# Stepwise mutation of a minibinder against a glyoxalase-family protein

The target was a glyoxalase/bleomycin resistance protein/dioxygenase from Mycobacteriaceae.

Target sequence: MMTTTPAVSARAHHTGIVVDNLDAQTRWYKKAFGMTEESRHQPDRGVRTVLLATESGLRIELVECLGSHRLQQYDGPRAAAAAQGYHHWAVEVDDAATAFAALVHAGAGIGAPPSAGPRGSAFAYVLDPEGNPIELVQVSSRSAASLQ

Starting binder sequence: MSEEEARRIIEEGIRQAKKFIWKVIDIVAEMPEDKKDELIEGYIKQLSELVPPEAHPLARRKVRENLKKVLKEVAEEHERRKRRRQ

Backbone model:
Amino acid sequence: MMTTTPAVSARAHHTGIVVDNLDAQTRWYKKAFGMTEESRHQPDRGVRTVLLATESGLRIELVECLGSHRLQQYDGPRAAAAAQGYHHWAVEVDDAATAFAALVHAGAGIGAPPSAGPRGSAFAYVLDPEGNPIELVQVSSRSAASLQ
Amino acid sequence: MSEEEARRIIEEGIRQAKKFIWKVIDIVAEMPEDKKDELIEGYIKQLSELVPPEAHPLARRKVRENLKKVLKEVAEEHERRKRRRQ
Repeated sequence: MMTTTPAVSARAHHTGIVVDNLDAQTRWYKKAFGMTEESRHQPDRGVRTVLLATESGLRIELVECLGSHRLQQYDGPRAAAAAQGYHHWAVEVDDAATAFAALVHAGAGIGAPPSAGPRGSAFAYVLDPEGNPIELVQVSSRSAASLQ
Repeated sequence: MSEEEARRIIEEGIRQAKKFIWKVIDIVAEMPEDKKDELIEGYIKQLSELVPPEAHPLARRKVRENLKKVLKEVAEEHERRKRRRQ
């Protein structure tokens, strides 16, 4: 009998972000990503949560907790990496340049403009209204990506 | 890193930035001026991370010169396309 720790079978569910203004952030993510509210809870006095999802199953949980504080300001991916811990949330998009331009036009902050990667891949960073970084990941072009 | 290598890296980065800006002409042409300025600053920061500090003034100058020019060109072409579609 193999004596290895069993691997847990898991699938992606959501990313959680603590926010200052739940209602404003909810409105922004709905508009920016076409999300709808999947559920809303108040698990404790002073804590409210909203789970937002796209039709494709991308999910974010927004958490508003009275007394919470922002610990740092995002100043680009390299500068923000000086603080250990979770760095960013990443989403796959069909075209990083188009998604970046559309989100910035819709009010997102600029984290890092699009950069090209190998075989037609690309990435960029935008900031949500509270300065939380979102990486936009374009995997390799459809024909080139199938070889990865 | 030599000065010539840094210059080449900056020039290639500017070419890639222009390529992206032209790709999204319809969106970028409609950006407010403060967002266009923010975009330029983003590219300056990005390219400065790829070269030594001695080349940072060059990166800033070249990016500003080139991207201000291309953003103007994009706005003009966008207006021409809108007139043809009317």

All structures were computed, and each effect reflects a prediction model's assessment of the interface rather than a measurement.

## Step 1. Glu38Tyr

Glu38Tyr was predicted to cost affinity relative to the starting design, which remained the template, the best design so far. On binder helix 2, Glu38 lay against target Ile110 and hydrogen-bonded to its backbone. Tyrosine kept both interactions and also reached target Gly109, so the contacts did not explain the loss.

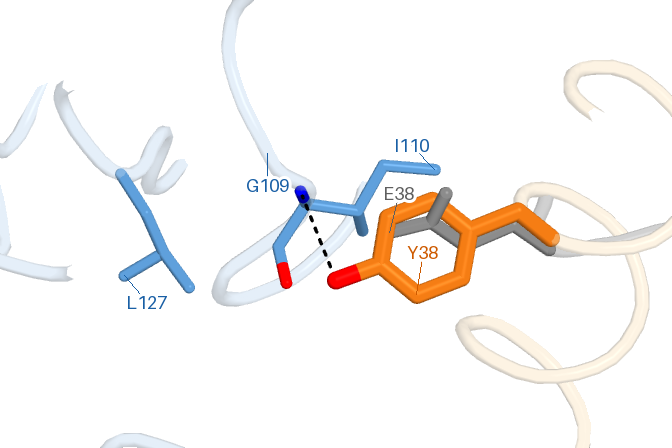
Glu38Tyr beside target Gly109, Ile110 and Leu127, with the old side chain gray, the new one orange and target residues blue. Dashes in these pictures mark polar contacts in a single prediction; only those that persist from model to model count as bonds in the text.

## Step 2. Lys35Asp

Under Lys35Asp, predicted binding was worse, and the mutation was dropped. Lys35, on binder helix 2, had rested on target Val104 and hydrogen-bonded to the backbone of target Ala108. Aspartate only grazed the target, and binder Ile27 and Leu39 lost contact with target Ala102 and Ile110, respectively. A short carboxylate probably could replace neither the reach of lysine nor its hydrogen-bond donor.

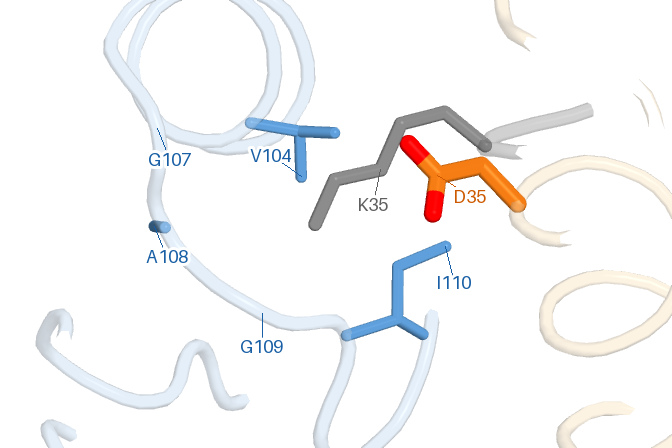
Lys35Asp with target Val104 and Gly107 through Ile110.

## Step 3. Gly42Trp

When Gly42Trp was introduced, modelled binding held steady, and the template was retained. Glycine on binder helix 2 had scarcely met target Pro113, whereas tryptophan covered target Ile110 through Pro113 and hydrogen-bonded to the Gly111 backbone. Further contacts formed with target Ala97 and His105, but binder Gln46 lost its hydrogen bonds and binder Glu49 left target Arg78. These changes may have offset one another.

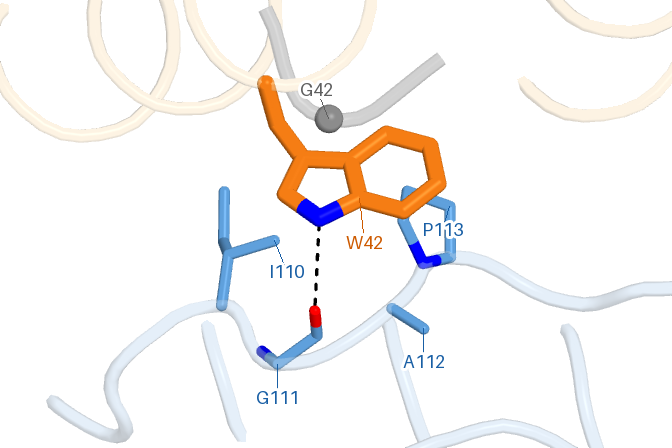
Gly42Trp with target Ile110 through Pro113.

## Step 4. Glu38Thr

Carrying Glu38Thr, the binder roughly matched the template in predicted affinity, and the mutation was not kept. Threonine stayed against target Ile110 without the backbone hydrogen bond, suggesting that this bond contributed little.

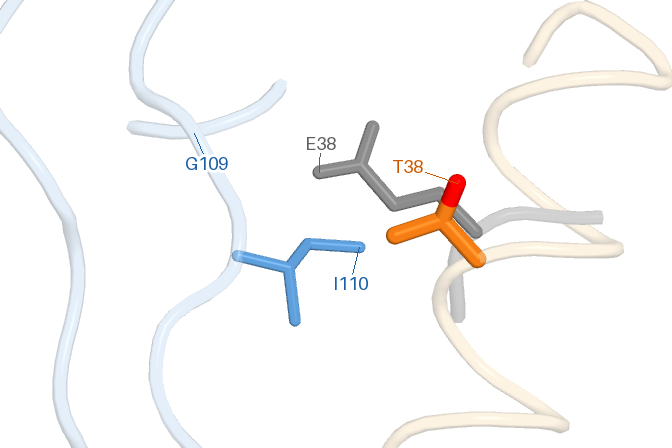
Glu38Thr with target Gly109 and Ile110.

## Step 5. Phe20Met

Phe20Met essentially left computed binding where it was and was not adopted. On binder helix 1, methionine contacted target Ala97 and Pro114 as phenylalanine had, while binder Lys45 gained a hydrogen bond to the backbone of target Asp75. The nonpolar patch apparently accepted a flexible hydrophobic chain in place of a ring.

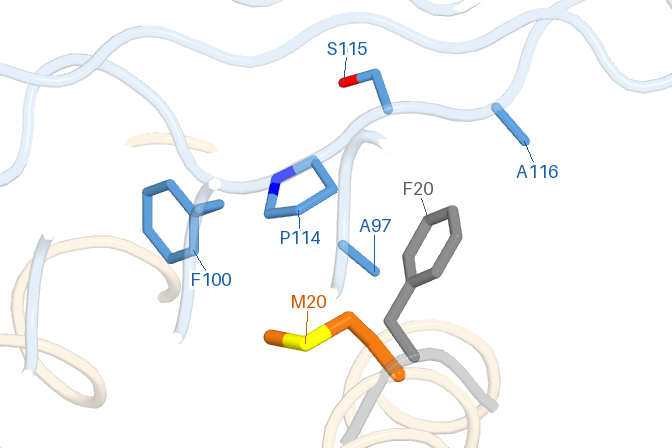
Phe20Met with target Ala97, Phe100 and Pro114 through Ala116.

## Step 6. Lys45Arg

Lys45Arg was predicted to make no real difference, so lysine stayed. On binder helix 2, arginine preserved the salt bridge to target Asp75, contacted target Gly76 and hydrogen-bonded to the target backbone at Ile110 and Gly111. Such bonds compete with water, which may explain why they brought no clear benefit.

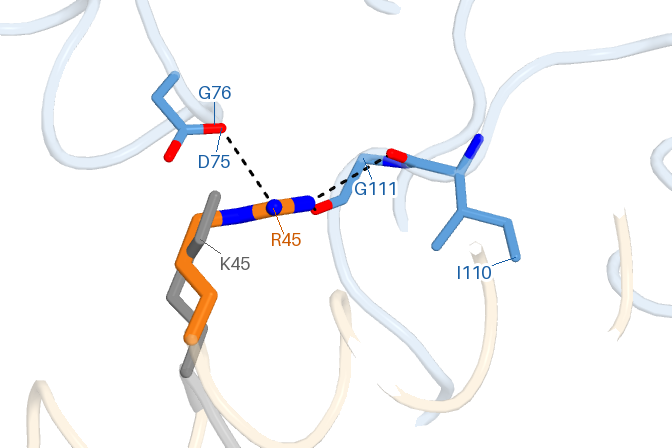
Lys45Arg with target Asp75, Gly76, Ile110 and Gly111.

## Step 7. Glu30Lys

Under Glu30Lys, modelled binding was unaffected, and the template stood. At this position on binder helix 1, both side chains only brushed target His105. Tolerance of a charge reversal was consistent with a peripheral site.

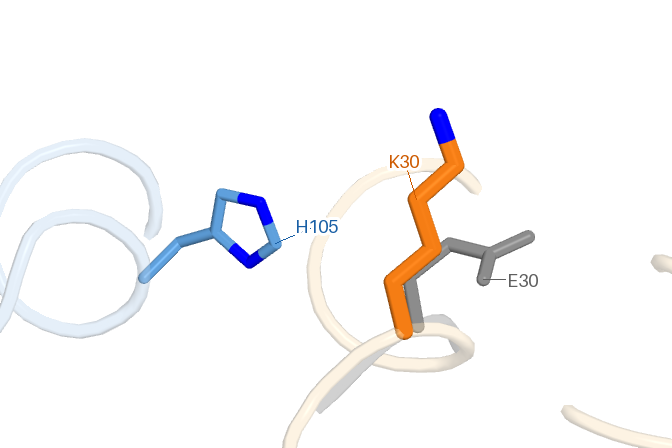
Glu30Lys with target His105.

## Step 8. Ser48Glu

When Ser48Glu was placed in the template, predicted binding stayed level, and the mutation was set aside. Neither residue at this site on binder helix 2 made lasting contact with the target. The salt bridge from binder Lys45 to target Asp75 disappeared, suggesting that it was dispensable.

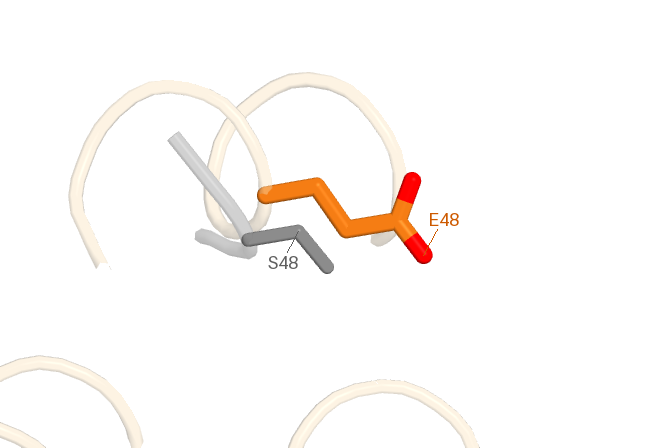
Ser48Glu, with no target residue near enough to be drawn.

## Step 9. Glu38Ala

With Glu38Ala, the computed interaction was about as strong as that of the template, which was retained. Alanine gave up the backbone hydrogen bond and most of the contact with target Ile110. Like threonine, it suggested that glutamate was unnecessary here, although the tyrosine result showed that not every replacement was tolerated.

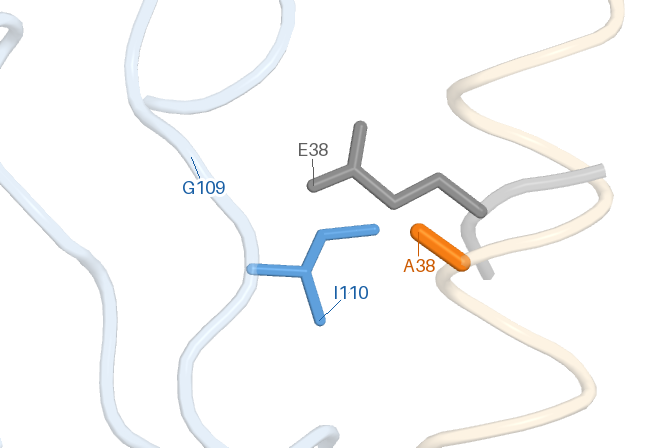
Glu38Ala with target Gly109 and Ile110.

## Step 10. Gly42Ala

Gly42Ala pushed predicted binding upward and was carried into the template. The added methyl group settled against target Pro113, which glycine had hardly reached. Binder Lys45 gained a hydrogen bond to the backbone of target Asp75, while binder Leu39 lost contact with target Pro113. Alanine may have filled a small gap and steadied the helix without disrupting the hydrogen bonds of binder Gln46, as tryptophan had done.

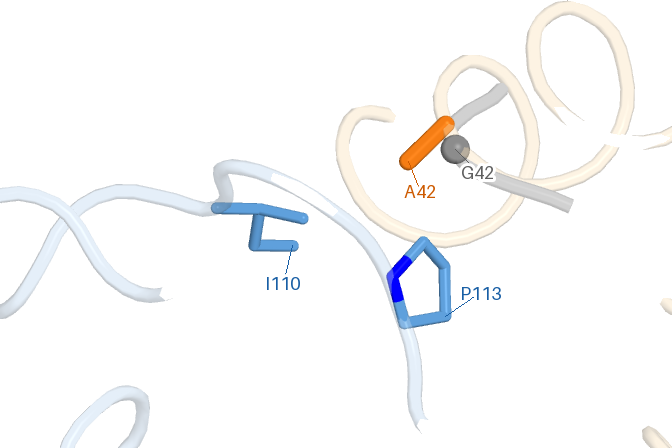
Gly42Ala with target Ile110 and Pro113.

## Step 11. Glu30Leu

The prediction for Glu30Leu was no appreciable change from the new template, and it was not kept. Leucine made fuller contact with target His105 than glutamate had, but extra nonpolar contact at this edge seemed to matter little.

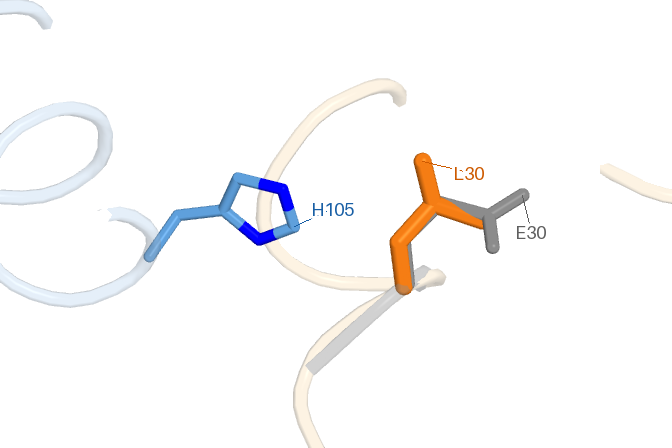
Glu30Leu with target His105.

## Step 12. Lys45His

Under Lys45His, computed binding was about the same, and lysine was retained. The shorter, largely neutral histidine lost both the salt bridge and the backbone hydrogen bond to target Asp75. This agreed with step 8 in suggesting that the charge pair added little.

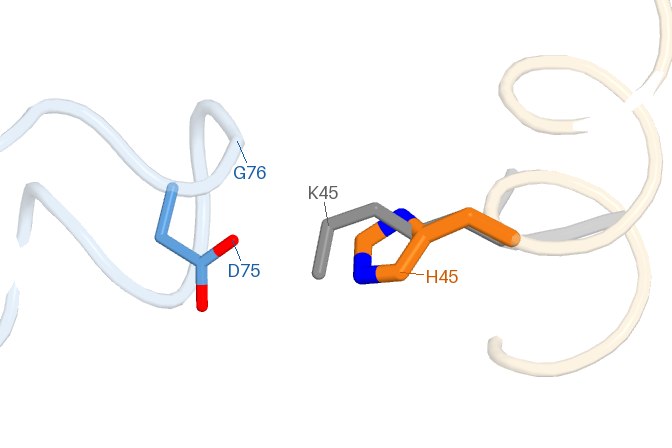
Lys45His with target Asp75 and Gly76.

## Step 13. Gln16Glu

When Gln16Glu was introduced, predicted binding improved, and the mutation joined Gly42Ala in the template. Neither side chain at this site on binder helix 1 contacted the target consistently. Elsewhere, binder Met31 gained contact with target His105, and binder Lys35 with target Gly107. Direct contacts did not explain the gain, which may have arisen from altered charge or a small shift in the helices.

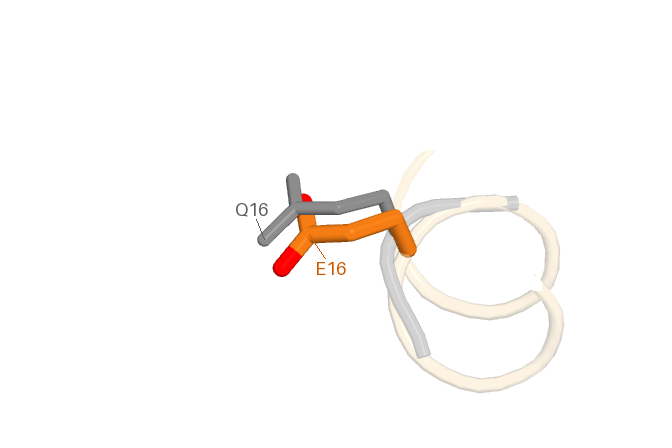
Gln16Glu, with no target residue near enough to be drawn.

## Step 14. Leu39Glu

Carrying Leu39Glu, the binder was predicted to interact far more weakly than the template, and the mutation was rejected. Leu39, on binder helix 2, had nestled against target Phe100 and Ile110. With glutamate, the binder could not be placed reliably on the target. The likely cause was the cost of burying a charge against these hydrophobic side chains.

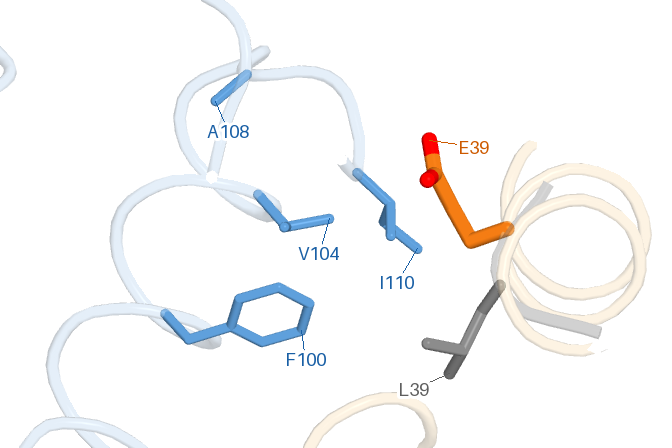
Leu39Glu with target Phe100, Val104, Ala108 and Ile110.

## Step 15. Lys23His

Overall, Lys23His moved modelled binding in neither direction and was not adopted. Lys23, on binder helix 1, had formed a salt bridge with target Asp95 and touched target Ala97. Histidine instead hydrogen-bonded to target Asp95 and Ser146, while binder Gln46 lost its bond to target Ser115. One set of polar contacts apparently substituted for another.

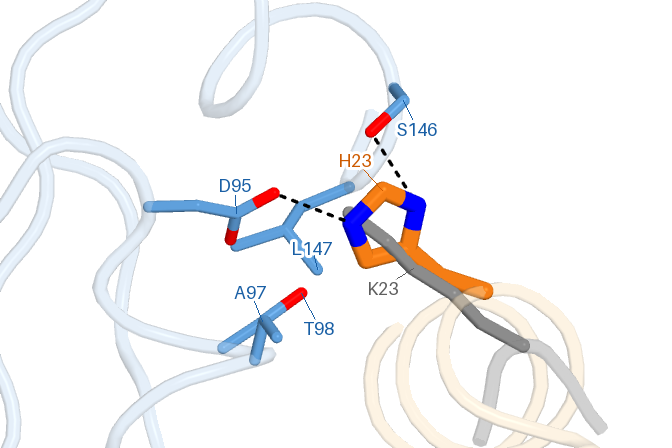
Lys23His with target Asp95, Ala97, Thr98, Ser146 and Leu147.

## Step 16. Met31Tyr

Met31Tyr was predicted to bring a gain in affinity and entered the template. In the loop between binder helices 1 and 2, methionine had lain against target Ala101, Val104 and His105. Tyrosine kept these contacts and added a hydrogen bond to the target Ala101 backbone. A broad ring bearing a hydroxyl plausibly suited this face of the target helix, outweighing the contacts lost by binder Lys35 and Ala42 with target Gly107 and Ile110, respectively.

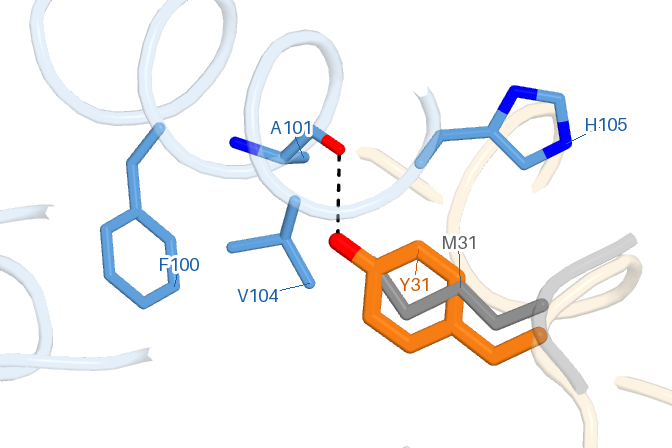
Met31Tyr with target Phe100, Ala101, Val104 and His105.

## Step 17. Glu30Tyr

Under Glu30Tyr, predicted binding was essentially unchanged, and the template stood. Despite its size, tyrosine only skimmed target His105, as glutamate had. Charged, aliphatic and aromatic residues thus appeared interchangeable here.

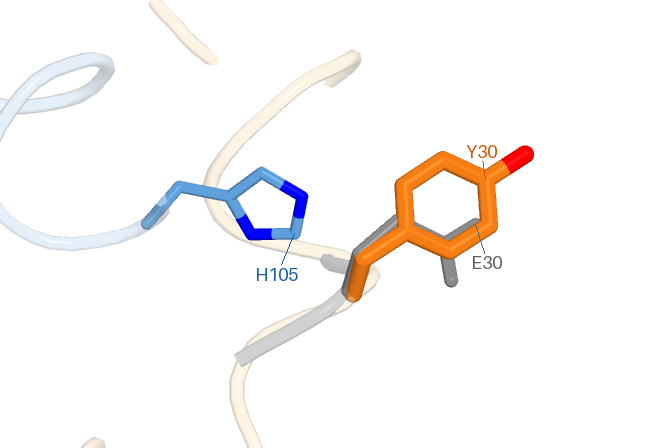
Glu30Tyr with target His105.

## Step 18. Tyr43His

On introduction of Tyr43His, computed binding held steady, and tyrosine was kept. Either ring on binder helix 2 lay against target Pro113, so the smaller one seemed sufficient. Binder Lys35 gained contact with target Ile110 and binder Glu49 a backbone hydrogen bond with target Arg78, while binder Phe20 left target Ala101.

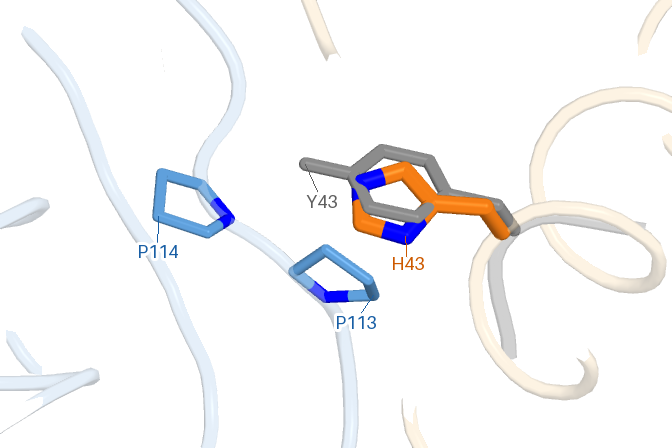
Tyr43His with target Pro113 and Pro114.

## Step 19. Val24Met

With Val24Met, the binder was on a par with the template in predicted affinity, and the mutation was not kept. Valine on binder helix 1 had contacted target Ala101, and methionine additionally reached target Thr98. The site apparently had room for a longer side chain without needing one.

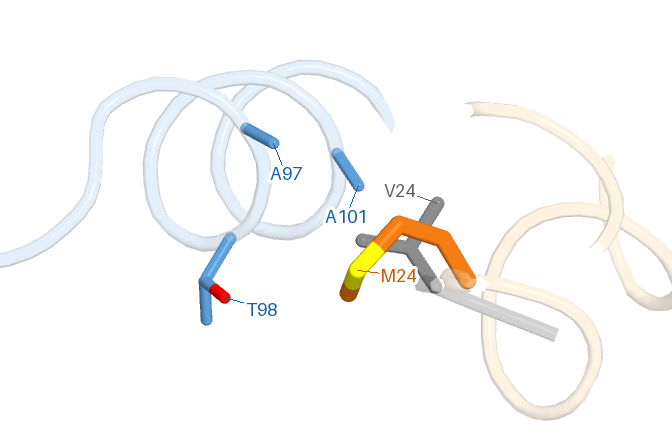
Val24Met with target Ala97, Thr98 and Ala101.

## Final design

The best design carried Gln16Glu+Met31Tyr+Gly42Ala. It was predicted to bind far better than the starting design, and its interface was modelled with confidence.

Final binder sequence: MSEEEARRIIEEGIREAKKFIWKVIDIVAEYPEDKKDELIEAYIKQLSELVPPEAHPLARRKVRENLKKVLKEVAEEHERRKRRRQ

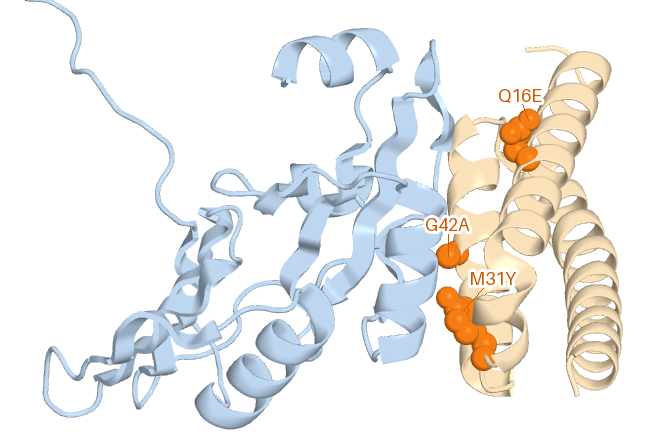
The final complex, with the target pale blue, the binder pale orange and the side chains that differ from the start as orange spheres.

## What the target wants from a binder

The predictions favored a hydrophobic binder face against the target helix spanning Ala97 to His105 and against target Ile110, Pro113 and Pro114. Binder Phe20, Val24, Ile27, Leu39 and Tyr43 supplied much of it, with methionine tolerated at 20 or 24 and histidine at 43. Binder Gln46 added hydrogen bonds to target Pro113 and Ser115, although neither it nor Ile27 was varied.

On the binder, the predictions preferred tyrosine at 31, combining ring contact with a hydrogen bond, and alanine at 42, a small side chain against target Pro113. Lysine was favored over aspartate at 35, and glutamate over glutamine at 16, the latter apparently for indirect reasons.

The binder changes to avoid were glutamate at 39 above all, followed by aspartate at 35 and tyrosine at 38. The replacements tried at 23, 30, 45 and 48 made little difference, and added contacts alone, as with tryptophan at 42 or arginine at 45, did not ensure stronger predicted binding.